# Changing a nanobody against a Shewanella outer membrane protein

The target is an outer membrane protein beta-barrel domain-containing protein from Shewanella, possibly just one domain of it.

Target sequence: MIVFDEVTMMKINTILAATLCSSLMVANAQAADVDYFIGAGTGYQTDTINGDVIKDTDGLPIILRAGVVINEQHRVTGTFSYMEDKFSIGEQDYKHEQYSWLVSYDYLIPVAKNTQLFMGVTAGGNDNKVAGKASADFTWGGQAGVTYQWNEHFSSDLGYRYLEQDYSKNGVDIDNSQQVYLTLDYKF

Starting nanobody: EVQLVESGGGVVQPGGSLRLSCAASGFTFSSKYMSWVRQAPGKGPEWVSWISRLGTSTFYADSVKGRFTISRDNSKNTLYLQMNSLRPEDTALYYCATDPGTDDLYDSSSQGTLVTVSS

Here is the predicted structure of the unmutated complex.
Amino acid sequence: MIVFDEVTMMKINTILAATLCSSLMVANAQAADVDYFIGAGTGYQTDTINGDVIKDTDGLPIILRAGVVINEQHRVTGTFSYMEDKFSIGEQDYKHEQYSWLVSYDYLIPVAKNTQLFMGVTAGGNDNKVAGKASADFTWGGQAGVTYQWNEHFSSDLGYRYLEQDYSKNGVDIDNSQQVYLTLDYKF
Amino acid sequence: EVQLVESGGGVVQPGGSLRLSCAASGFTFSSKYMSWVRQAPGKGPEWVSWISRLGTSTFYADSVKGRFTISRDNSKNTLYLQMNSLRPEDTALYYCATDPGTDDLYDSSSQGTLVTVSS
Repeated sequence: MIVFDEVTMMKINTILAATLCSSLMVANAQAADVDYFIGAGTGYQTDTINGDVIKDTDGLPIILRAGVVINEQHRVTGTFSYMEDKFSIGEQDYKHEQYSWLVSYDYLIPVAKNTQLFMGVTAGGNDNKVAGKASADFTWGGQAGVTYQWNEHFSSDLGYRYLEQDYSKNGVDIDNSQQVYLTLDYKF
Repeated sequence: EVQLVESGGGVVQPGGSLRLSCAASGFTFSSKYMSWVRQAPGKGPEWVSWISRLGTSTFYADSVKGRFTISRDNSKNTLYLQMNSLRPEDTALYYCATDPGTDDLYDSSSQGTLVTVSS
């Protein structure tokens, strides 16, 4: 009971920290133009684990995100993703569920009409659940890509994100993740 | 109702300058990307210039780079096009438009302003 509440408190604290950071940015920017957005998408993720030559893990996550764009140049995004991978041992099927919670900053660089490049940094965590056990791993890294504005409301991102893990595991090399993601965003 | 009203056109000699204005009303001007488009007699529309919502980025057709400057004043709901070193081939009817995420290059009822460059 208490253990489950502690995991929930960690998620709440992460969301509160992201909210406070976003509020401080807005409070410090007099006459700032702020655009709000929500978005959804998918991607392709490859994880590399060194130590034993372990195959990259492939997944097609469901991505949900929301955030703000400040003065057309600064984007802060909260991202939630869910990935389900299935595997079999003998004739038993098992599920591996991964939940990701990311906060990102992107700097937007206009390069053509309706087209911007972005580059930025990300930090967050992964919650893994296998057979009822949960683990939370800190992750951080960066991303770059391109955004295209279809109209004043809709845009799409095609991005590449590289993430490292916070821990080394028992002498095993640091895990990293590489993602290619595609999102559709709606701006209010 | 959305309105875009262009002004500042006229007759000018080659090498001259004109400044076009586009007064906007009926919508939140600062939320829209804006463009200038021109249409020469007997020809189709030609995109001229584009400006972001806050004016932090601008783009120009190759035919006008270095001669034309797009700008906006969101406090006055007005879009501008400064045209320098005008050439006879710049003769056209000039329109402002919201940047079309839609099919309609002329997103509003605008009449345009005529620019004639001749000796």

The target's site spans strands and loops, including acidic D33, D35, E72 and E152 and a nonpolar stretch, P110 to A112, beside K113. Numbering is sequential along each chain, not by an antibody scheme.

All structures and binding outcomes here are computed rather than measured. Each mutant is compared with its parent, the best design so far.

## S to N at position 52

Problem: How does an amide fare in the binder's CDR2 loop?

Solution: Predicted binding is greatly reduced. The parent's S52 hydrogen-bonds to target E72, whereas the mutant cannot be placed reliably. Asparagine may be too long for that spot.

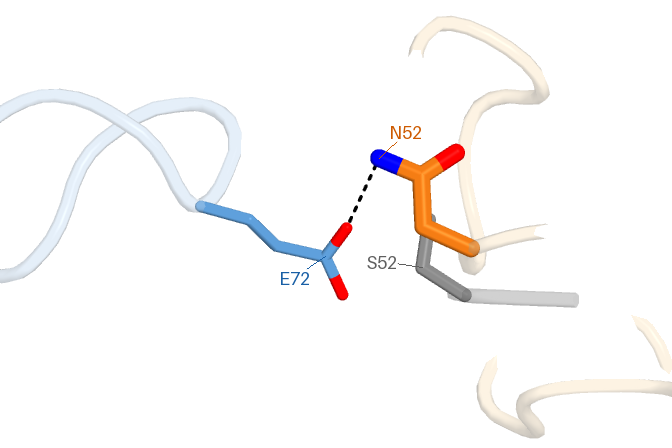
S to N at position 52 beside target E72, with the old side chain gray, the new orange and the target blue. In every panel, a dashed line is a polar contact in that particular model; some don't hold up in repeat predictions, and the text doesn't count them.

## L to R at position 54, F to S at position 59

Problem: What follows when two hydrophobic residues around CDR2 become polar?

Solution: The mutant is a far poorer predicted binder, with no dependable pose. L54 rests against target D33, N71 and E72, and F59 covers P110 through K113. Losing either fit could be responsible.

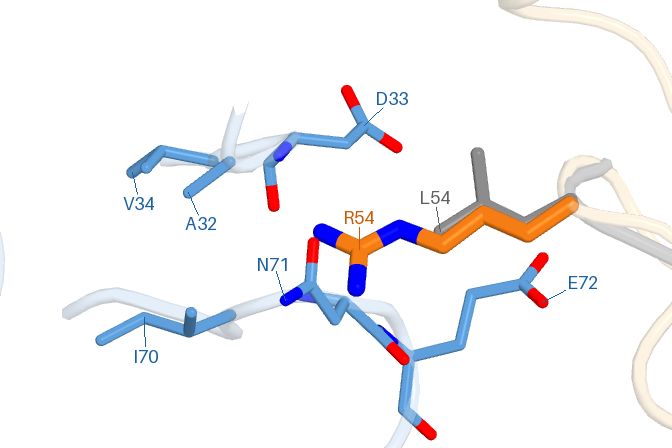
L to R at position 54, overlaid on the parent's pose near target D33, N71 and E72.

## T to A at position 56, D to P at position 99

Problem: What if CDR2 and CDR3 each exchange a polar residue for a nonpolar one?

Solution: Predicted binding is sharply reduced, and placement is uncertain. Alanine cannot keep T56's hydrogen bond to target E72, nor proline D99's salt bridge to target K113. Either loss may matter.

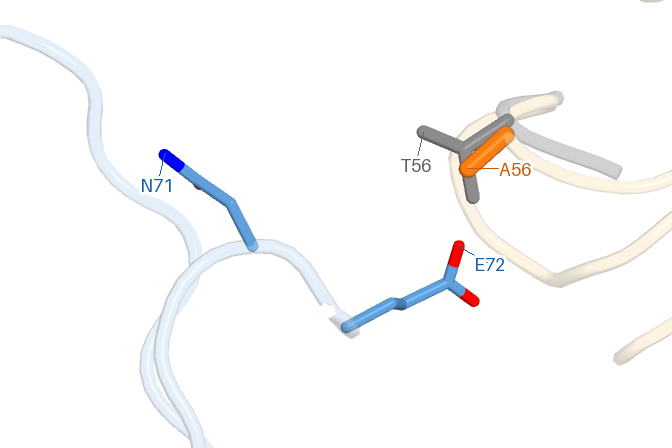
T to A at position 56, overlaid on the parent's pose near target N71 and E72.

## L to Q at position 54, T to I at position 102

Problem: How does a more polar CDR2 combine with a more hydrophobic CDR3?

Solution: This is a much poorer predicted binder, without a reliable pose. T102 has no stable target contact to lose, so disturbed packing at position 54 is plausible, though isoleucine could also interfere.

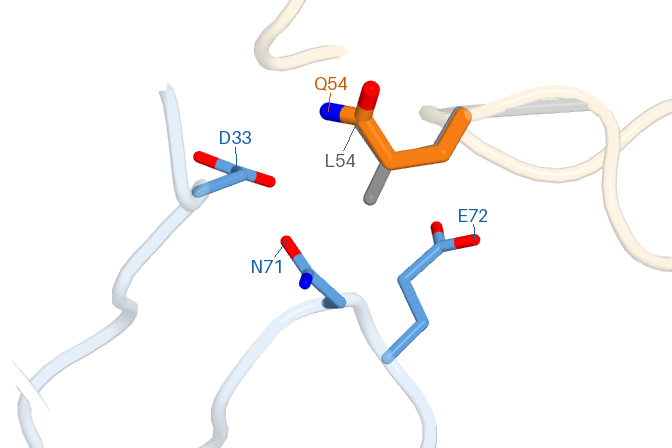
L to Q at position 54, overlaid on the parent's pose near target D33, N71 and E72.

## R to H at position 53, G to F at position 101

Problem: What do rings in both loops do?

Solution: Predicted binding is greatly reduced, leaving the pose unresolved. R53 forms salt bridges with target D33, D35 and E72, which mostly neutral histidine is unlikely to replace. G101 only grazes target W150 and N151, and phenylalanine's share is unknown.

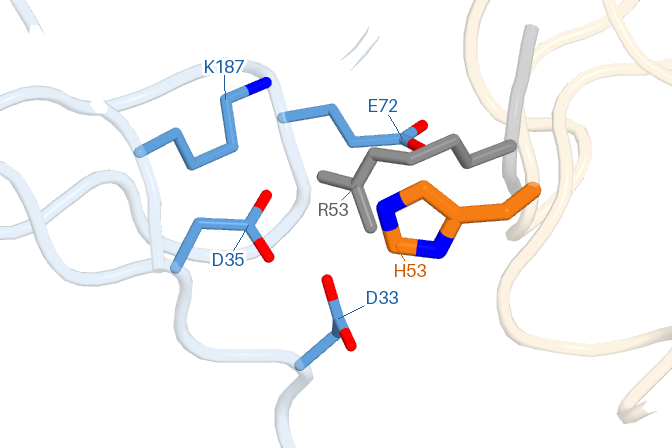
R to H at position 53, with target D33, D35, E72 and K187.

## S to D at position 35, G to Q at position 101

Problem: What about an acid at CDR1's end and an amide in CDR3?

Solution: Predicted binding is essentially unchanged, so the parent stays. Unlike serine, binder D35 brushes target K113. Q101 hydrogen-bonds to target N114 and the backbones of Q149 and E152, and lies against N151. The contacts do not explain why no gain follows.

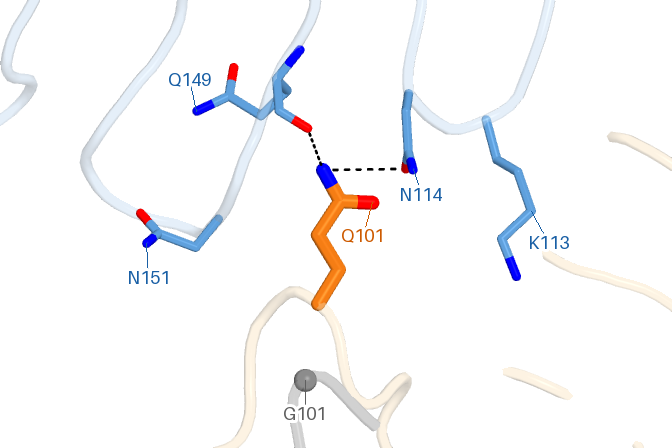
G to Q at position 101 near target N114, Q149 and N151, with the parent overlaid on the new pose.

## R to K at position 53, T to A at position 102

Problem: How do a different base in CDR2 and a smaller CDR3 residue fare?

Solution: Predicted binding is improved, and this mutant becomes the parent. K53 keeps the salt bridges to target D33 and D35, losing the one to E72. A102 nestles against target Y148 and W150 and forms backbone hydrogen bonds with Q149 and W150, while binder P100 gains one with target E152. Alanine may let the backbones approach, but neither change is tested alone.

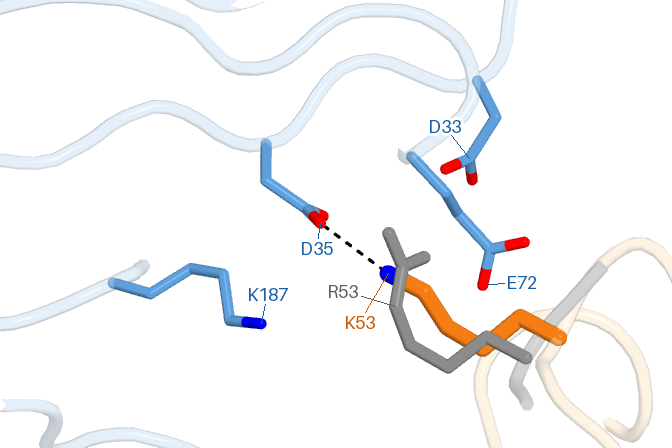
R to K at position 53, with target D33, D35, E72 and K187.

## G to L at position 101

Problem: What does leucine do in this part of CDR3?

Solution: It gives a far poorer predicted binder that cannot be positioned reliably. G101 skims target N114, Q149, W150 and N151. Since glutamine is tolerated in an earlier mutant, branching or hydrophobicity seems a likelier cause than size alone.

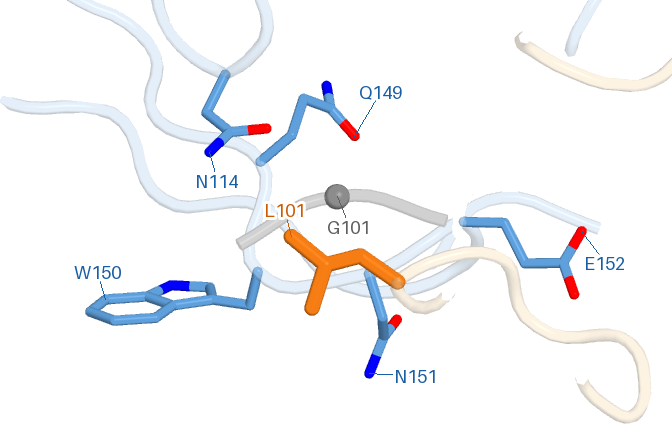
G to L at position 101, overlaid on the parent's pose near target N114 and Q149 through E152.

## F to I at position 59

Problem: Is an aliphatic side chain equivalent to the ring at CDR2's end?

Solution: Predicted binding is reduced, and the pose becomes doubtful. Isoleucine probably covers target P110 through K113 less well than flat phenylalanine.

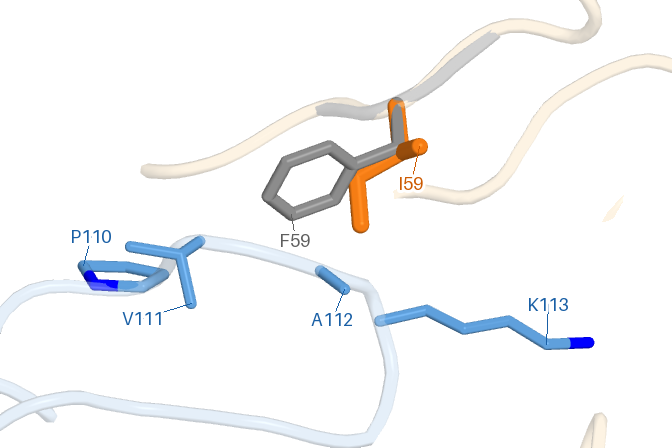
F to I at position 59, overlaid on the parent's pose near target P110 through K113.

## S to H at position 52, A to M at position 102

Problem: What happens when a small residue grows in each loop?

Solution: Predicted binding is strongly reduced, with no convincing pose. Histidine could disrupt S52's bond to target E72, and methionine could push CDR3 away from target Q149 and W150.

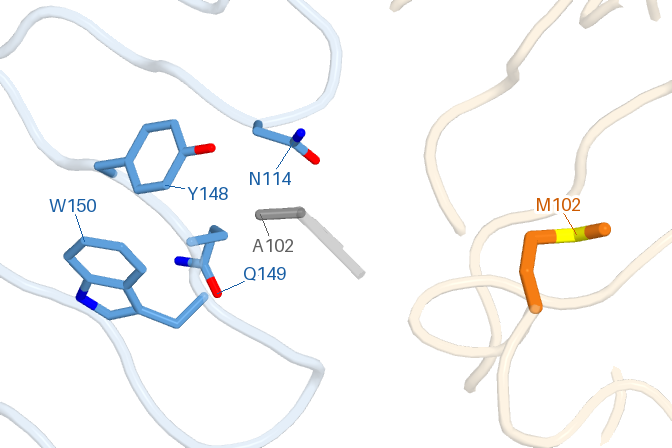
A to M at position 102, overlaid on the parent's pose near target Y148, Q149 and W150.

## L to I at position 54, T to S at position 56

Problem: Do two conservative CDR2 changes matter?

Solution: The mutant is a better predicted binder, and both changes carry forward. I54 still meets target D33, N71 and E72, though its backbone bond to E72 is absent in this model. S56 retains its bond to E72, and binder Y106 gains a hydrogen bond to target K113. The pair may subtly reseat the nanobody.

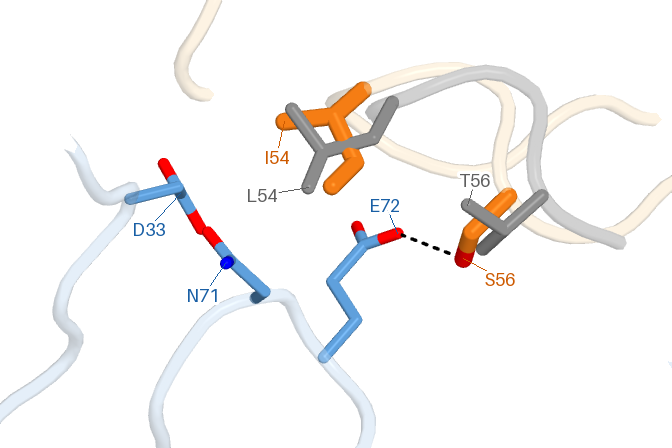
L to I at position 54 and T to S at position 56, with target D33, N71 and E72.

## Y to E at position 33

Problem: How does an acid compare with a ring in CDR1?

Solution: Predicted binding is improved, making this the parent. Y33 grazes target E72 and K187, and E33 only K187, whose positive charge may suit it. Binder D99, D103 and D104 gain packing against target K113, W150 and N151 respectively, while P100 loses its backbone bond to target E152. The benefit may therefore be indirect.

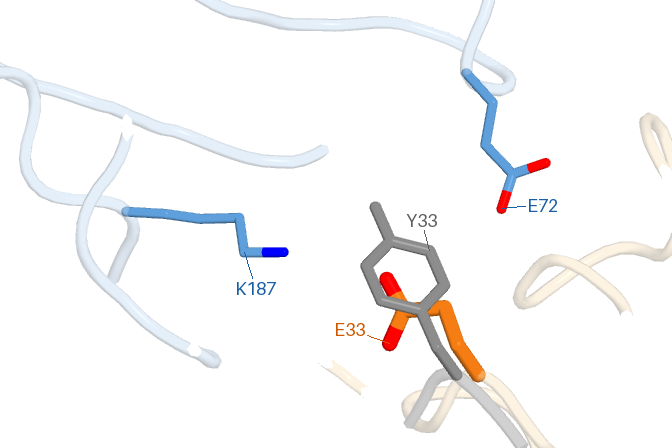
Y to E at position 33, with target E72 and K187.

## F to M at position 59

Problem: How does a flexible hydrophobic side chain fare here?

Solution: Predicted binding is greatly reduced. M59 touches the same target residues, P110 through K113, but binder D103 and D104 lose their packing. The rigid ring may help orient the whole interface.

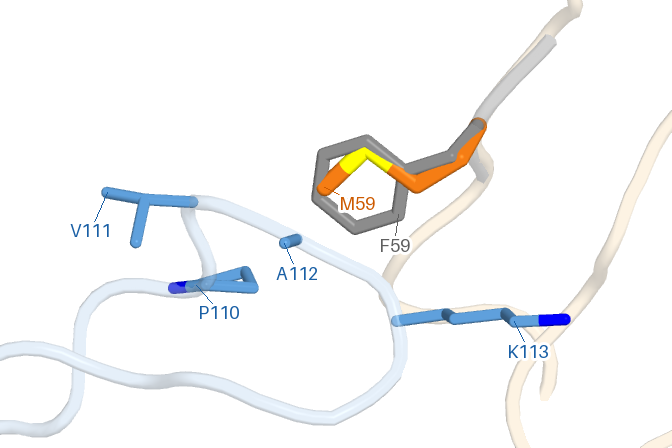
F to M at position 59, with target P110 through K113.

## E to Q at position 33, S to Y at position 52

Problem: What comes of an amide in CDR1 and a ring in CDR2?

Solution: The result is a much poorer predicted binder. Q33 loses the light touch on target K187. Y52 lies against target E72 and Q116, hydrogen-bonding to Q116 instead of E72. The binder also loses D103 and D104 packing and I54's backbone bond to E72, present again in the parent. Tyrosine's bulk may displace the loops.

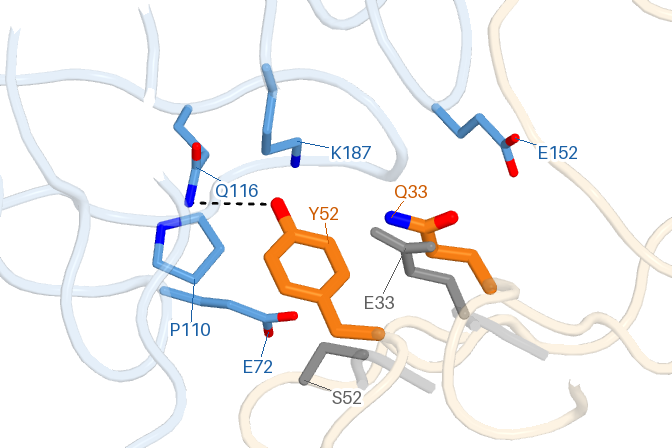
S to Y at position 52 and E to Q at position 33, with target E72, Q116 and K187.

## K to H at position 32, D to F at position 103

Problem: What if rings replace charged residues in CDR1 and CDR3?

Solution: Predicted binding is reduced. K32's salt bridge to target E152 disappears, as do D103's backbone bond and packing with target W150. Neither replacement makes lasting contact, and binder A102 and D104 lose their packing against target N114 and N151. Either change could be the cause.

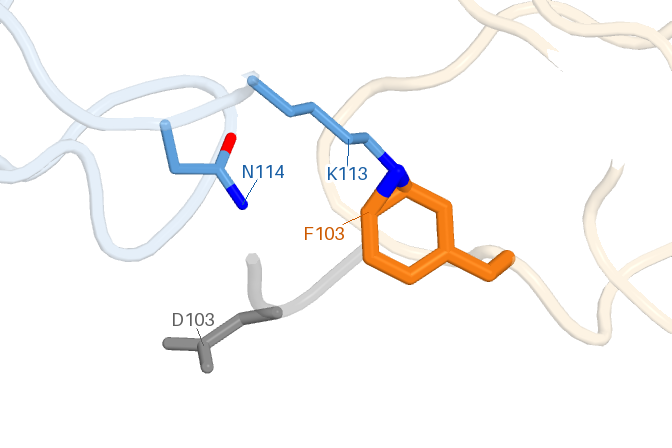
D to F at position 103 near target K113 and N114, with the parent overlaid on the new pose.

## D to G at position 104

Problem: What does glycine do further along CDR3?

Solution: The mutant is a far poorer predicted binder, with no trustworthy pose. D104 rests against target N151; glycine removes that side chain and may loosen the loop.

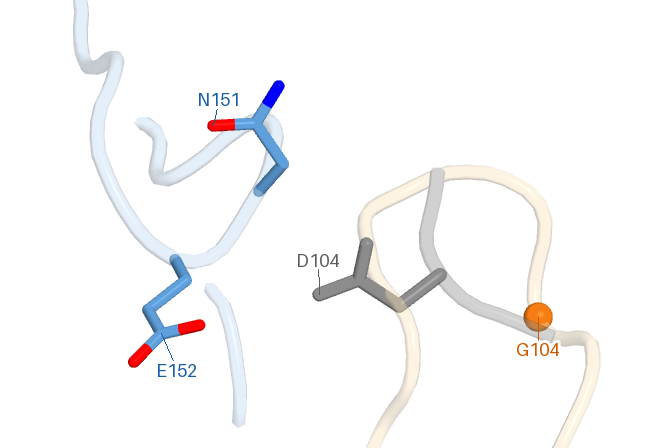
D to G at position 104, overlaid on the parent's pose near target N151 and E152.

## What the target wants

The best design carries E33, K53, I54, S56 and A102. It is a far better predicted binder than the start, with a confidently modelled interface.

Final sequence: EVQLVESGGGVVQPGGSLRLSCAASGFTFSSKEMSWVRQAPGKGPEWVSWISKIGSSTFYADSVKGRFTISRDNSKNTLYLQMNSLRPEDTALYYCATDPGADDLYDSSSQGTLVTVSS

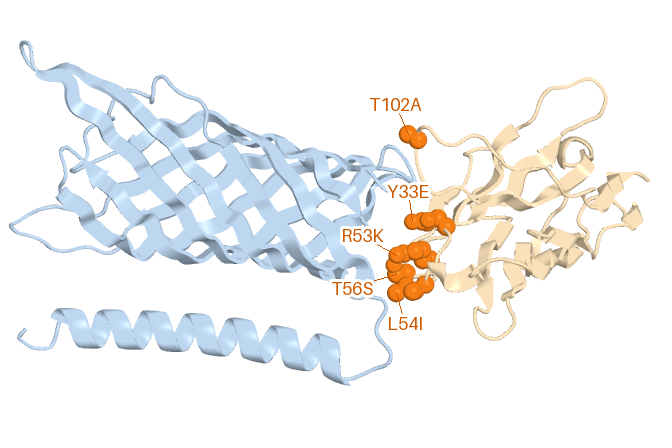
The final complex, with the target pale blue, the binder pale orange and changed side chains as orange spheres.

At the target's acidic patch, the predictions favor lysine at binder position 53 facing D33 and D35, small hydroxyl residues at 52 and 56 bonding to E72, and a branched hydrophobic residue at 54. They favor phenylalanine at 59 over target P110 through K113, with binder W47, W50, D99 and Y106 also engaging that lysine.

Along target Y148 through E152, the preferred binder has a small A102, retains D103 and D104, and pairs K32 with E152. Glutamate is favored over tyrosine at binder position 33.

The predictions argue against enlarging S52, replacing F59's ring, placing leucine at 101 or glycine at 104. Paired changes also suggest, less firmly, avoiding polar residues at 54 and bulk at 102.